Recognition of a flagellar brake protein by a nanobody

The target is a flagellar brake protein from Bacillaceae.

Target sequence: MIRIQRREYVRVDTTLDVAVHPLENEFLPFSAVTADISAGGAAILIPNSTQLSQDQELVIWFSLPFQDENIDYIKVEAKILRLIPAENVRFYKVPLQFKNIDELTRQKLIRFCFQQQIQMRRKGLMAE

Starting nanobody, numbered sequentially along the chain: EVQLVESGGGLVQAGGSLRLSCVASGITLSNNFSAWYRQPPGNERDWVATIFYDITSYADSVKGRFTVSRDNAKNTLYLQMNSLEPEDTATYYCWDLSHQIWGQGTLVTVSS

Backbone model:
């Protein structure tokens, strides 16, 4: 049986403001931005001075603005997959895997990413 | 001038209740990411509760006993503390993410 290459969720290169929160008391919450997001994860940009590590778990809080002016508010647990130096070497690009996400939250992310993909295709920003 | 001022602390018997207030001036708390922390005597500050719009989160030690809320018209953050225990004794601080500022704190002492 030939396995289809895994592509579970649409991923979009969109910038969202996020609050990064510890699970307990490991650090003070701080602001970051996404480089991309899907219903399964996101990549965020954080300063390289941050004392975060691979496999560390955290929570991100953010808004999903939709074109119909509806806004969904999201809180989701995530795990740091790795820390990759960004183009600006003062920052890391940090891919996150979402954990323990409920189905309602996942559907909100799916809908958001789909609408963003359509918008990007209309503007020629995304070739697929 | 940006300032957060906590109030409502005091001495209370175990099992009692207190309501803390945090009034902001020079900034707007409306729908912002805001939090309560506490510092027990001789210890570091511990996270207690966070609010963002209508979403809240609580440390395990206070779940079911504490409730964070906000009154946007009064630019005030609240912490309702019920079923207080001696380990809740601490100086309580409010904190705002956008400006990364703390209040001066309000002391809560829970006697057995």
């Amino acid at each position: 049986m030939i396995r289809i290459q895994r592509r579970e969720y649409v991923r979009v290169d969109t910038t969202l403001d996020v609050a990064v929160h510890p699970l307990e008391n490991e650090f003070l919450p701080f602001s970051a931005v996404t480089a991309d997001i899907s219903a399964g994860g996101a990549a965020i940009l954080i300063p390289n001075s941050t004392q975060l590590s691979q496999d560390q778990e955290l929570v991100i809080w953010f808004s999903l603005p939709f074109q119909d002016e509806n806004i969904d508010y999201i809180k989701v647990e995530a795990k740091i997959l790795r820390l990759i130096p960004a183009e600006n070497v003062r920052f890391y690009k940090v891919p996150l895997q979402f954990k323990n996400i409920d189905e309602l939250t996942r559907q909100k992310l799916i809908r958001f990413c789909f609408q963003q993909q359509i918008q990007m295709r209309r503007k020629g920003l995304m070739a697929e | 001038e940006v300032q957060l001022v906590e109030s409502g602390g005091g001495l209370v018997q175990a099992g009692g209740s207190l309501r803390l207030s945090c009034v902001a001036s020079g900034i707007t708390l409306s729908n912002n990411f805001s939090a309560w922390y506490r510092q027990p005597p001789g210890n570091e500050r511990d996270w207690v509760a966070t609010i963002f719009y209508d979403i809240t989160s609580y440390a395990d030690s206070v779940k079911g006993r504490f409730t964070v809320s906000r009154d946007n018209a009064k630019n005030t953050l609240y912490l309702q503390m019920n079923s207080l225990e001696p380990e809740d004794t601490a100086t309580y601080y409010c904190w705002d993410l956008s400006h990364q500022i703390w209040g001066q704190g309000t002391l809560v002492t829970v006697s057995s």

Every structure and outcome here is a computational prediction, and none has been confirmed by experiment.

1. F52T puts a small polar side chain in the binder's CDR2, where the phenylalanine ring rests against target W61 and F62. The variant ranks far lower than the starting design, which remains the reference. No reliable binding pose emerges, so the contacts of T52 are unknown. Threonine is probably too small to cover the aromatic surface that the ring occupies.

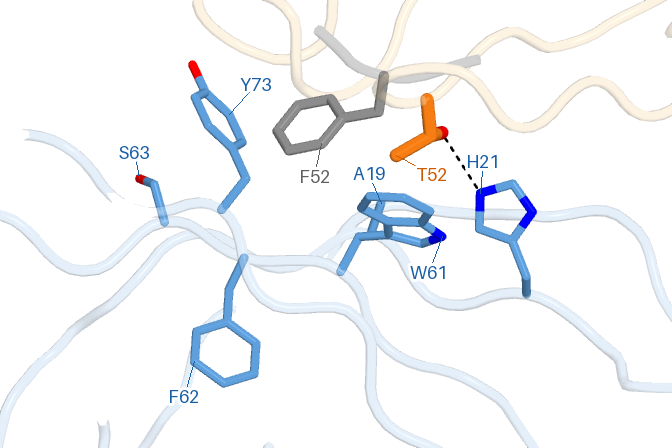
F52T near target W61, F62 and Y73, with the old side chain in gray, the new one in orange and target residues in blue. Here and below, any dashes link polar atoms that lie close in one sampled model; the text counts only contacts that most of the models share.

2. L97E introduces a negative charge in CDR3, replacing a leucine that lies against target F30. The result is a much poorer predicted binder, and leucine stays. The variant cannot be placed on the target with confidence. A likely cause is that a carboxylate gives up favorable contact with water and gains little from a phenyl ring in return.

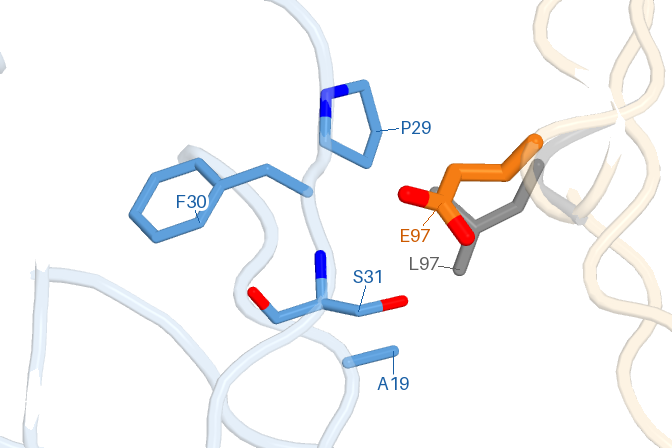
L97E, with the variant laid onto the earlier design's pose, near target P29, F30 and S31.

3. F33Q exchanges a ring for a flexible amide in CDR1, where the phenylalanine touches target A19, H21, P29 and W61. The mutation is expected to hurt severely and is dropped. The predicted pose is too uncertain to read, but glutamine presumably lacks the broad nonpolar face needed to span these residues.

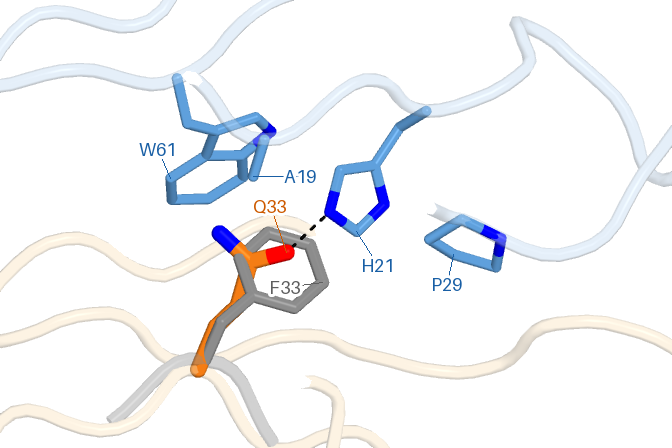
F33Q among target A19, H21, P29 and W61.

4. S57D adds a negative charge in CDR2, at a serine that contacts target W61. The modelled interface improves, and this variant becomes the reference. D57 keeps the W61 contact and also reaches target K75, with which it forms a salt bridge, while binder F52 gains contact with target Y73. The charge pair is the likeliest source of the gain, since it adds an attraction while preserving the existing packing.

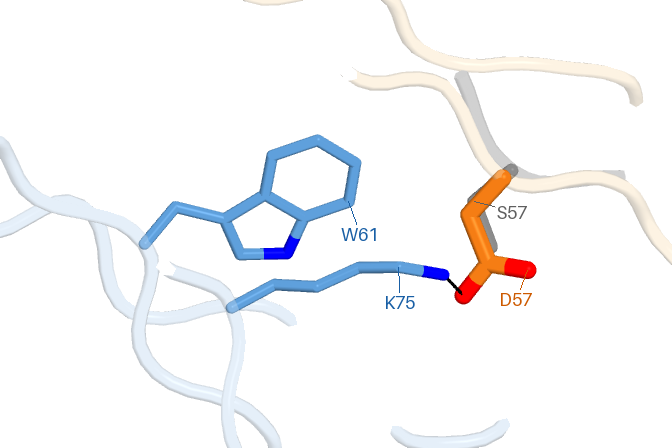
S57D beside target W61 and K75.

5. F52W+Y53H alters neighboring rings in CDR2. In the reference, F52 meets target W61, F62 and Y73, and Y53 leans on target Y73. The variant is a better predicted binder, and both mutations join S57D in the new reference. W52 retains the old partners and extends to target S63, while H53 stays against Y73. Elsewhere, binder D46 gains a hydrogen bond to target N25, and binder I55 and L97 lose contact with target I74 and A19, respectively. The larger indole plausibly covers the aromatic patch more fully, but neither mutation can be credited separately.

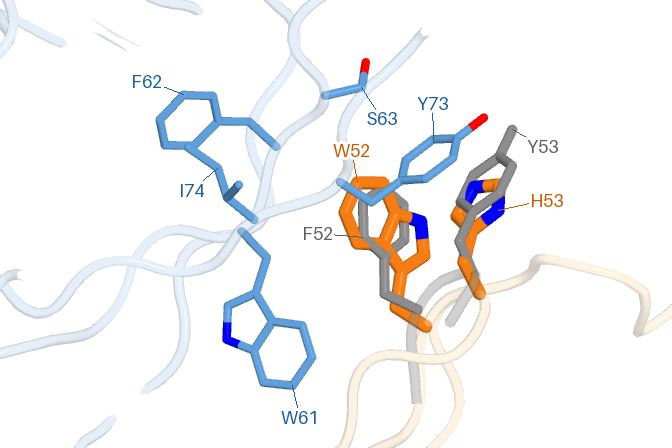
F52W+Y53H with target W61, F62, S63 and Y73.

6. S30A+L97D combines a change at a CDR1 serine that has no stable target contact with an acid in place of the leucine on target F30. The variant underperforms by a wide margin in silico and is set aside. It yields no trustworthy pose. By analogy with L97E, suspicion falls on the aspartate, although this pair alone cannot establish that.

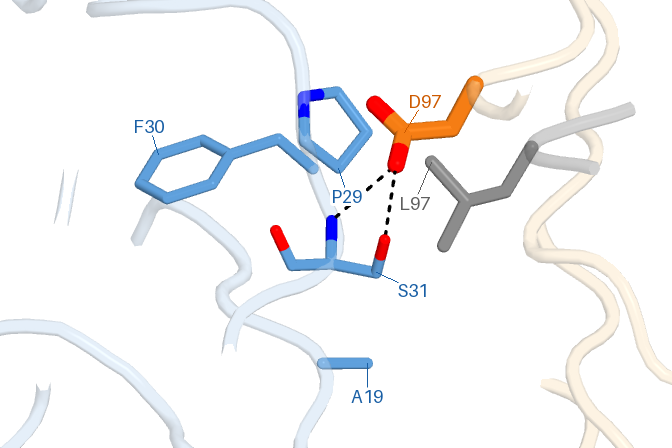
L97D near target A19, P29, F30 and S31.

7. H53I+L97W replaces the CDR2 histidine on target Y73 with a branched aliphatic residue and enlarges the CDR3 leucine on target F30. The modelled interface deteriorates sharply, and neither mutation is kept. The binding geometry is left unresolved. Tryptophan may be too bulky for position 97, or position 53 may need a ring against Y73. Hydrophobic character at both sites is apparently not enough.

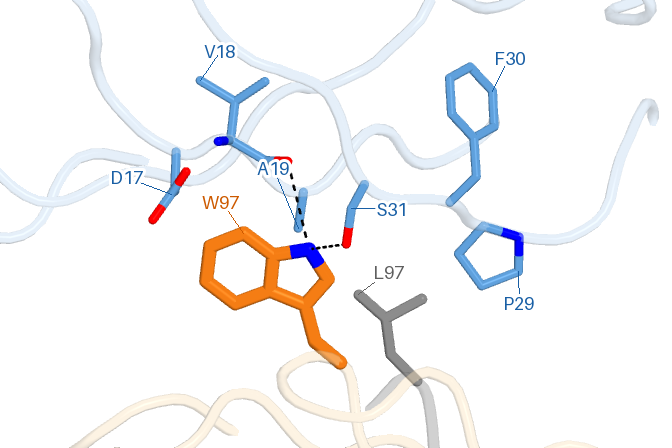
L97W with nearby target residues, including A19, P29, F30 and S31.

8. S34L+H99N changes a CDR1 serine and a CDR3 histidine, neither of which touches the target consistently. The variant ranks about level with the reference, which is retained. L34 and N99 also make no lasting contact, so both positions probably lie outside the recognition surface.

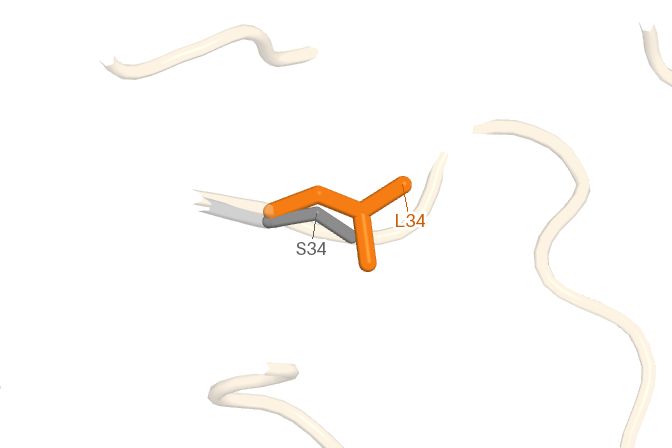
S34L, with no target residue close enough to be drawn.

9. Q100N shortens a CDR3 amide side chain that has no regular partner on the target. The modelled interface is essentially unchanged, and the mutation is not adopted. N100 just grazes target L28, a contact that seems too slight to matter.

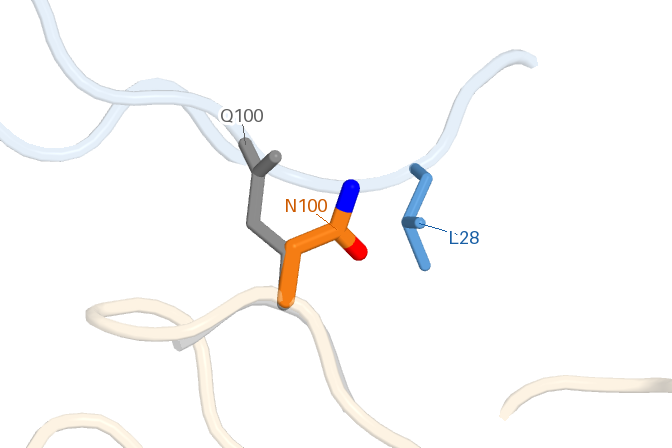
Q100N near target L28.

10. W52M substitutes a flexible thioether for the CDR2 indole that covers target W61, F62, S63 and Y73. This variant ranks far lower, so tryptophan stays. M52 still reaches W61, F62 and Y73 but misses S63. Other contacts shift as well: binder T50 loses its hydrogen bond and packing with target H21, and binder F33 leaves target P29. Binder Y37 picks up both of those target residues, and binder N31 meets Y73. The inference is that a broad, rigid ring at position 52 supports the surrounding interface in a way that a flexible nonpolar chain cannot.

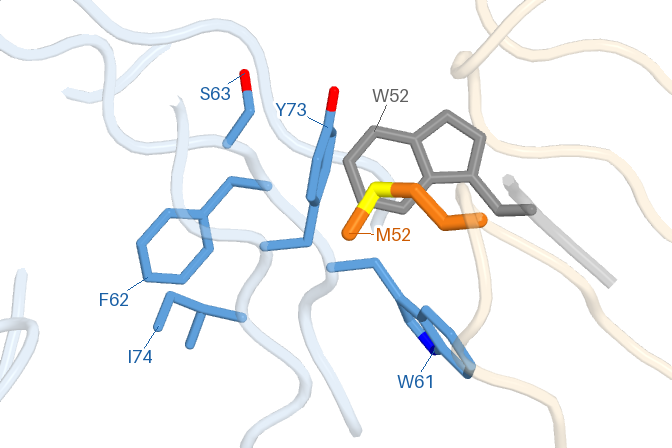
W52M against target W61, F62, S63 and Y73.

11. T50A+D57R removes a hydroxyl and reverses a charge in CDR2. T50 hydrogen-bonds to target H21 and contacts both H21 and W61, while D57 touches W61 and pairs with target K75. Together the mutations are expected to hurt greatly, and both are discarded. A50 keeps only W61. R57 lies along target V59, W61 and K75 and hydrogen-bonds to H21 and the backbone of target P22 and L23. However, the salt bridge is gone, as is the bond from binder D46 to target N25. The new hydrogen bonds apparently fail to offset these losses and a positive charge beside K75, though each mutation's share is unknown.

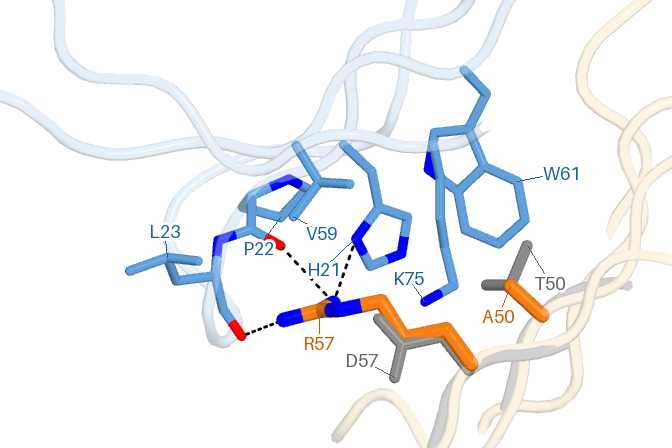
T50A+D57R with target H21, P22, L23, V59, W61 and K75.

12. H99N now appears alone, at the CDR3 histidine that lacks a persistent target contact. It is expected neither to help nor to hurt, and the reference stands. The asparagine finds no partner either, in keeping with variant 8.

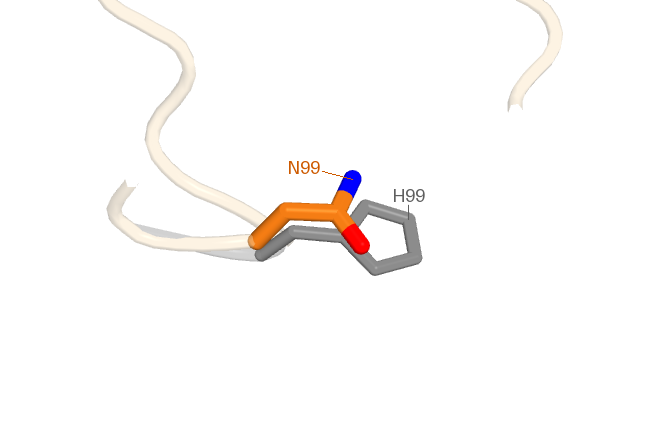
H99N, with no target residue near enough to show.

13. L97D, on its own, places a short acid where the CDR3 leucine meets target F30. The variant is a far poorer predicted binder and is rejected. No dependable pose is obtained. This mutation is thus sufficient for a loss like that of variant 6, without S30A, and it strengthens the inference that the surface at F30 favors a nonpolar partner over a carboxylate.

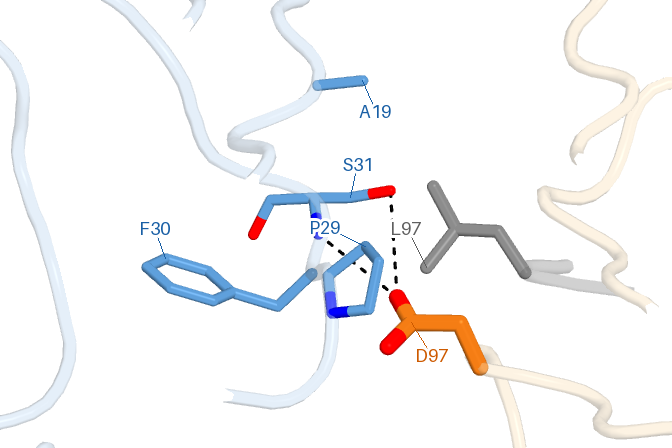
L97D beside target A19, P29, F30 and S31.

14. S34L, also alone, enlarges the CDR1 serine that makes no sustained contact with the target. In silico it performs on a par with the reference and is not carried forward. The leucine does not engage the target either. Taken with variant 12, this suggests that variant 8 combines two neutral mutations, with no gain hidden by a loss.

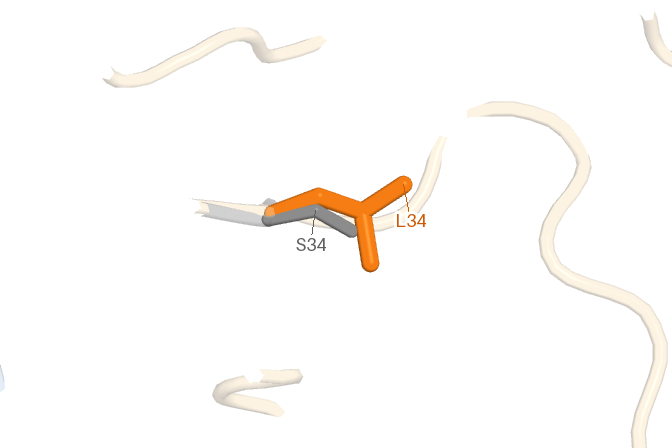
S34L, with no target residue within drawing range.

15. T56E adds an acid at a CDR2 threonine that only brushes target W61 and K75. The ranking hardly moves, and threonine is retained. E56 is just as marginal in its contacts, although binder I55 regains target I74. Unlike D57 next door, the glutamate forms no salt bridge, which suggests that a negative charge near K75 helps only when suitably positioned.

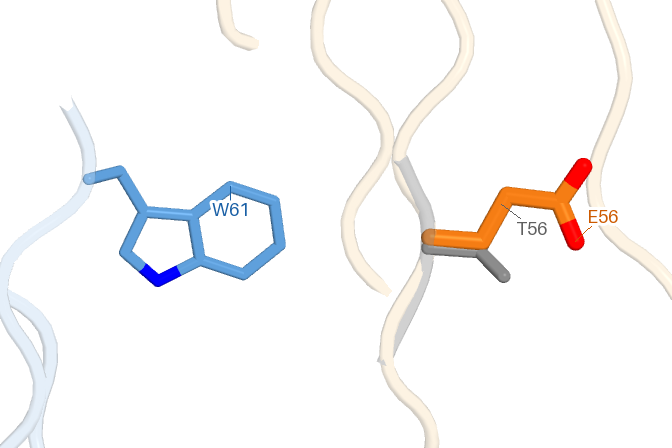
T56E near target W61.

16. W52K puts a long, positively charged chain in place of the CDR2 tryptophan on target W61, F62, S63 and Y73. The modelled interface deteriorates severely, and the reference is unchanged. Of those partners, K52 holds only W61. As with threonine and methionine, the missing aromatic face is the probable cause, here perhaps compounded by the cost of partly burying a charge.

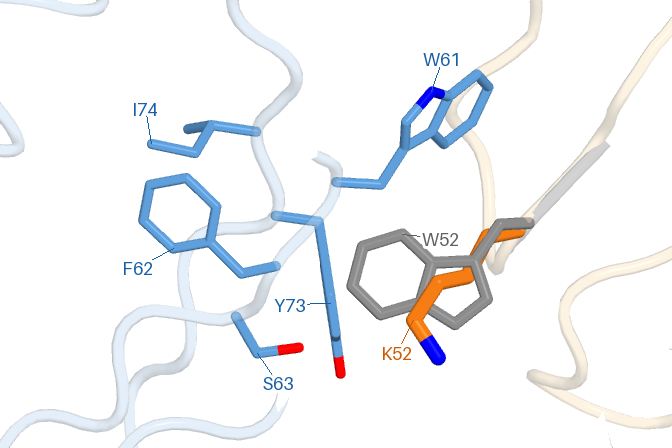
W52K with target W61, F62, S63 and Y73.

17. N31G+L97D removes a CDR1 side chain with no consistent target contact and again replaces the leucine on target F30 with aspartate. The variant ranks far below the reference and is dropped. This time a pose is predicted, in which D97 touches F30 and hydrogen-bonds to the side chain and backbone of target S31. Binder W52 gains target D17, V18 and A19 but leaves Y73, while binder F33 and D57 lose their packing on target W61 and K75, respectively. Satisfying the carboxylate may come at the expense of the central contacts, although the glycine could also contribute to the rearrangement.

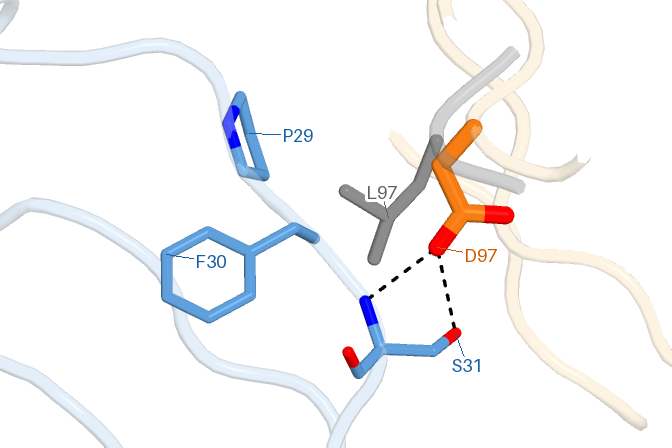
L97D, with the old binder laid onto the new pose, beside target P29, F30 and S31.

18. H53L+W95T removes two rings, the CDR2 histidine against target Y73 and the CDR3 tryptophan against target L28 and P29. The pair underperforms heavily in silico and is not kept. The prediction settles on no convincing pose. Threonine is unlikely to fill the space of an indole over leucine and proline, but the loss of the ring at position 53, shared with variant 7, may matter too.

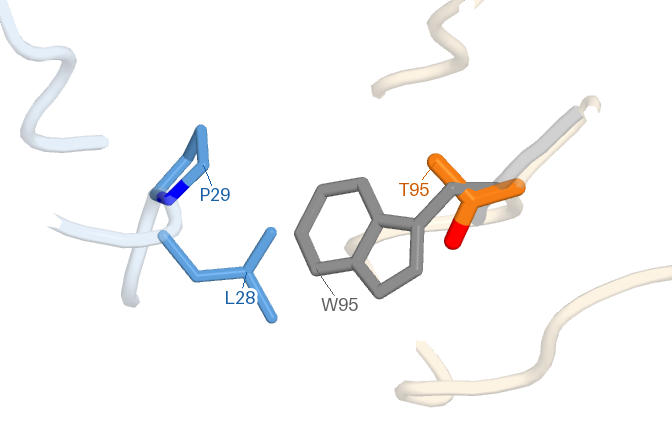
W95T, with the variant laid onto the earlier design's pose, near target L28 and P29.

19. I55D brings an acid to the CDR2 position where isoleucine nestles among target W61, Y73 and K75. A much poorer predicted binder results, and isoleucine stays. D55 touches only W61 and forms no salt bridge with K75. Binder T56 gains a backbone hydrogen bond to that lysine, but binder D57 no longer packs against it. The isoleucine probably supplies nonpolar bulk between the rings and the lysine's hydrocarbon stem, which aspartate cannot replace.

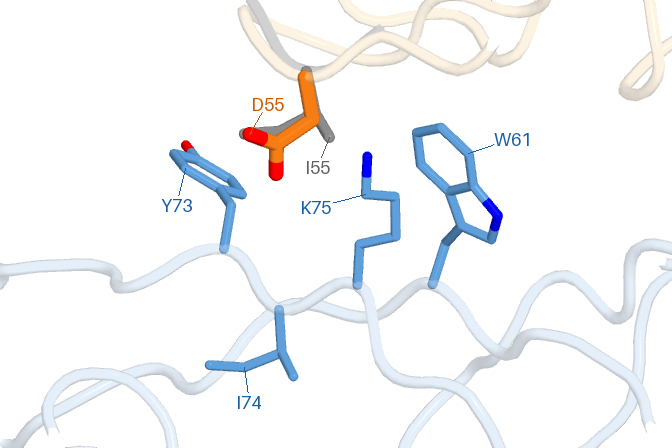
I55D among target W61, Y73, I74 and K75.

The best design overall is variant 5, which carries F52W+Y53H+S57D. It ranks far higher than the starting nanobody, and its interface is predicted with confidence.

Final sequence: EVQLVESGGGLVQAGGSLRLSCVASGITLSNNFSAWYRQPPGNERDWVATIWHDITDYADSVKGRFTVSRDNAKNTLYLQMNSLEPEDTATYYCWDLSHQIWGQGTLVTVSS

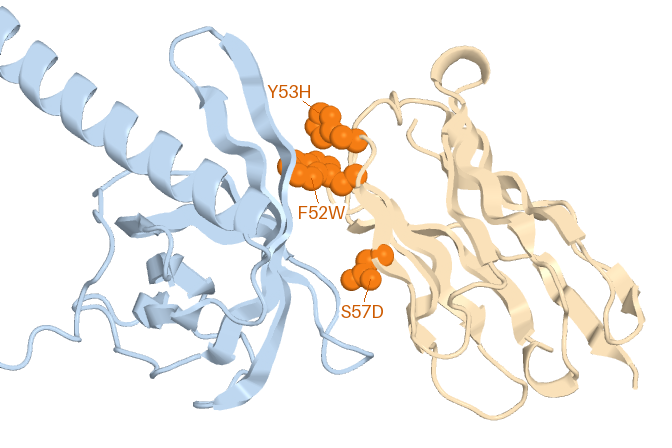
The final complex, with the target in pale blue, the binder in pale orange and the side chains of F52W+Y53H+S57D as orange spheres.

The predictions favor a binder that covers the target's strand surface around W61, F62 and Y73 with aromatic and nonpolar side chains. On the binder, this means a broad ring at 52, phenylalanine at 33 and a hydrophobic residue such as isoleucine at 55. Tryptophan at 52 with histidine at 53 is the best combination seen. Aspartate at 57, paired with target K75, is the one gain traced to a single mutation.

Around this center, the favored model has binder W47 and T50 hydrogen-bonded to target H21, and binder D46 and W47 to target N25. Binder Y37, W95 and W102 cover the target loop at L28, and binder L97 meets target F30. Of these, only L97 is tested alone, so the case for keeping the others rests on modelled contacts or paired mutations.

The predictions disfavor acids at binder positions 55 and 97, glutamine at 33 and nonaromatic residues at 52, along with the pairs T50A+D57R, H53I+L97W and H53L+W95T. The mutations tried at 34, 56, 99 and 100 make little difference. On this target, added charge is expected to help where it reaches a complementary partner and leaves the nonpolar packing intact.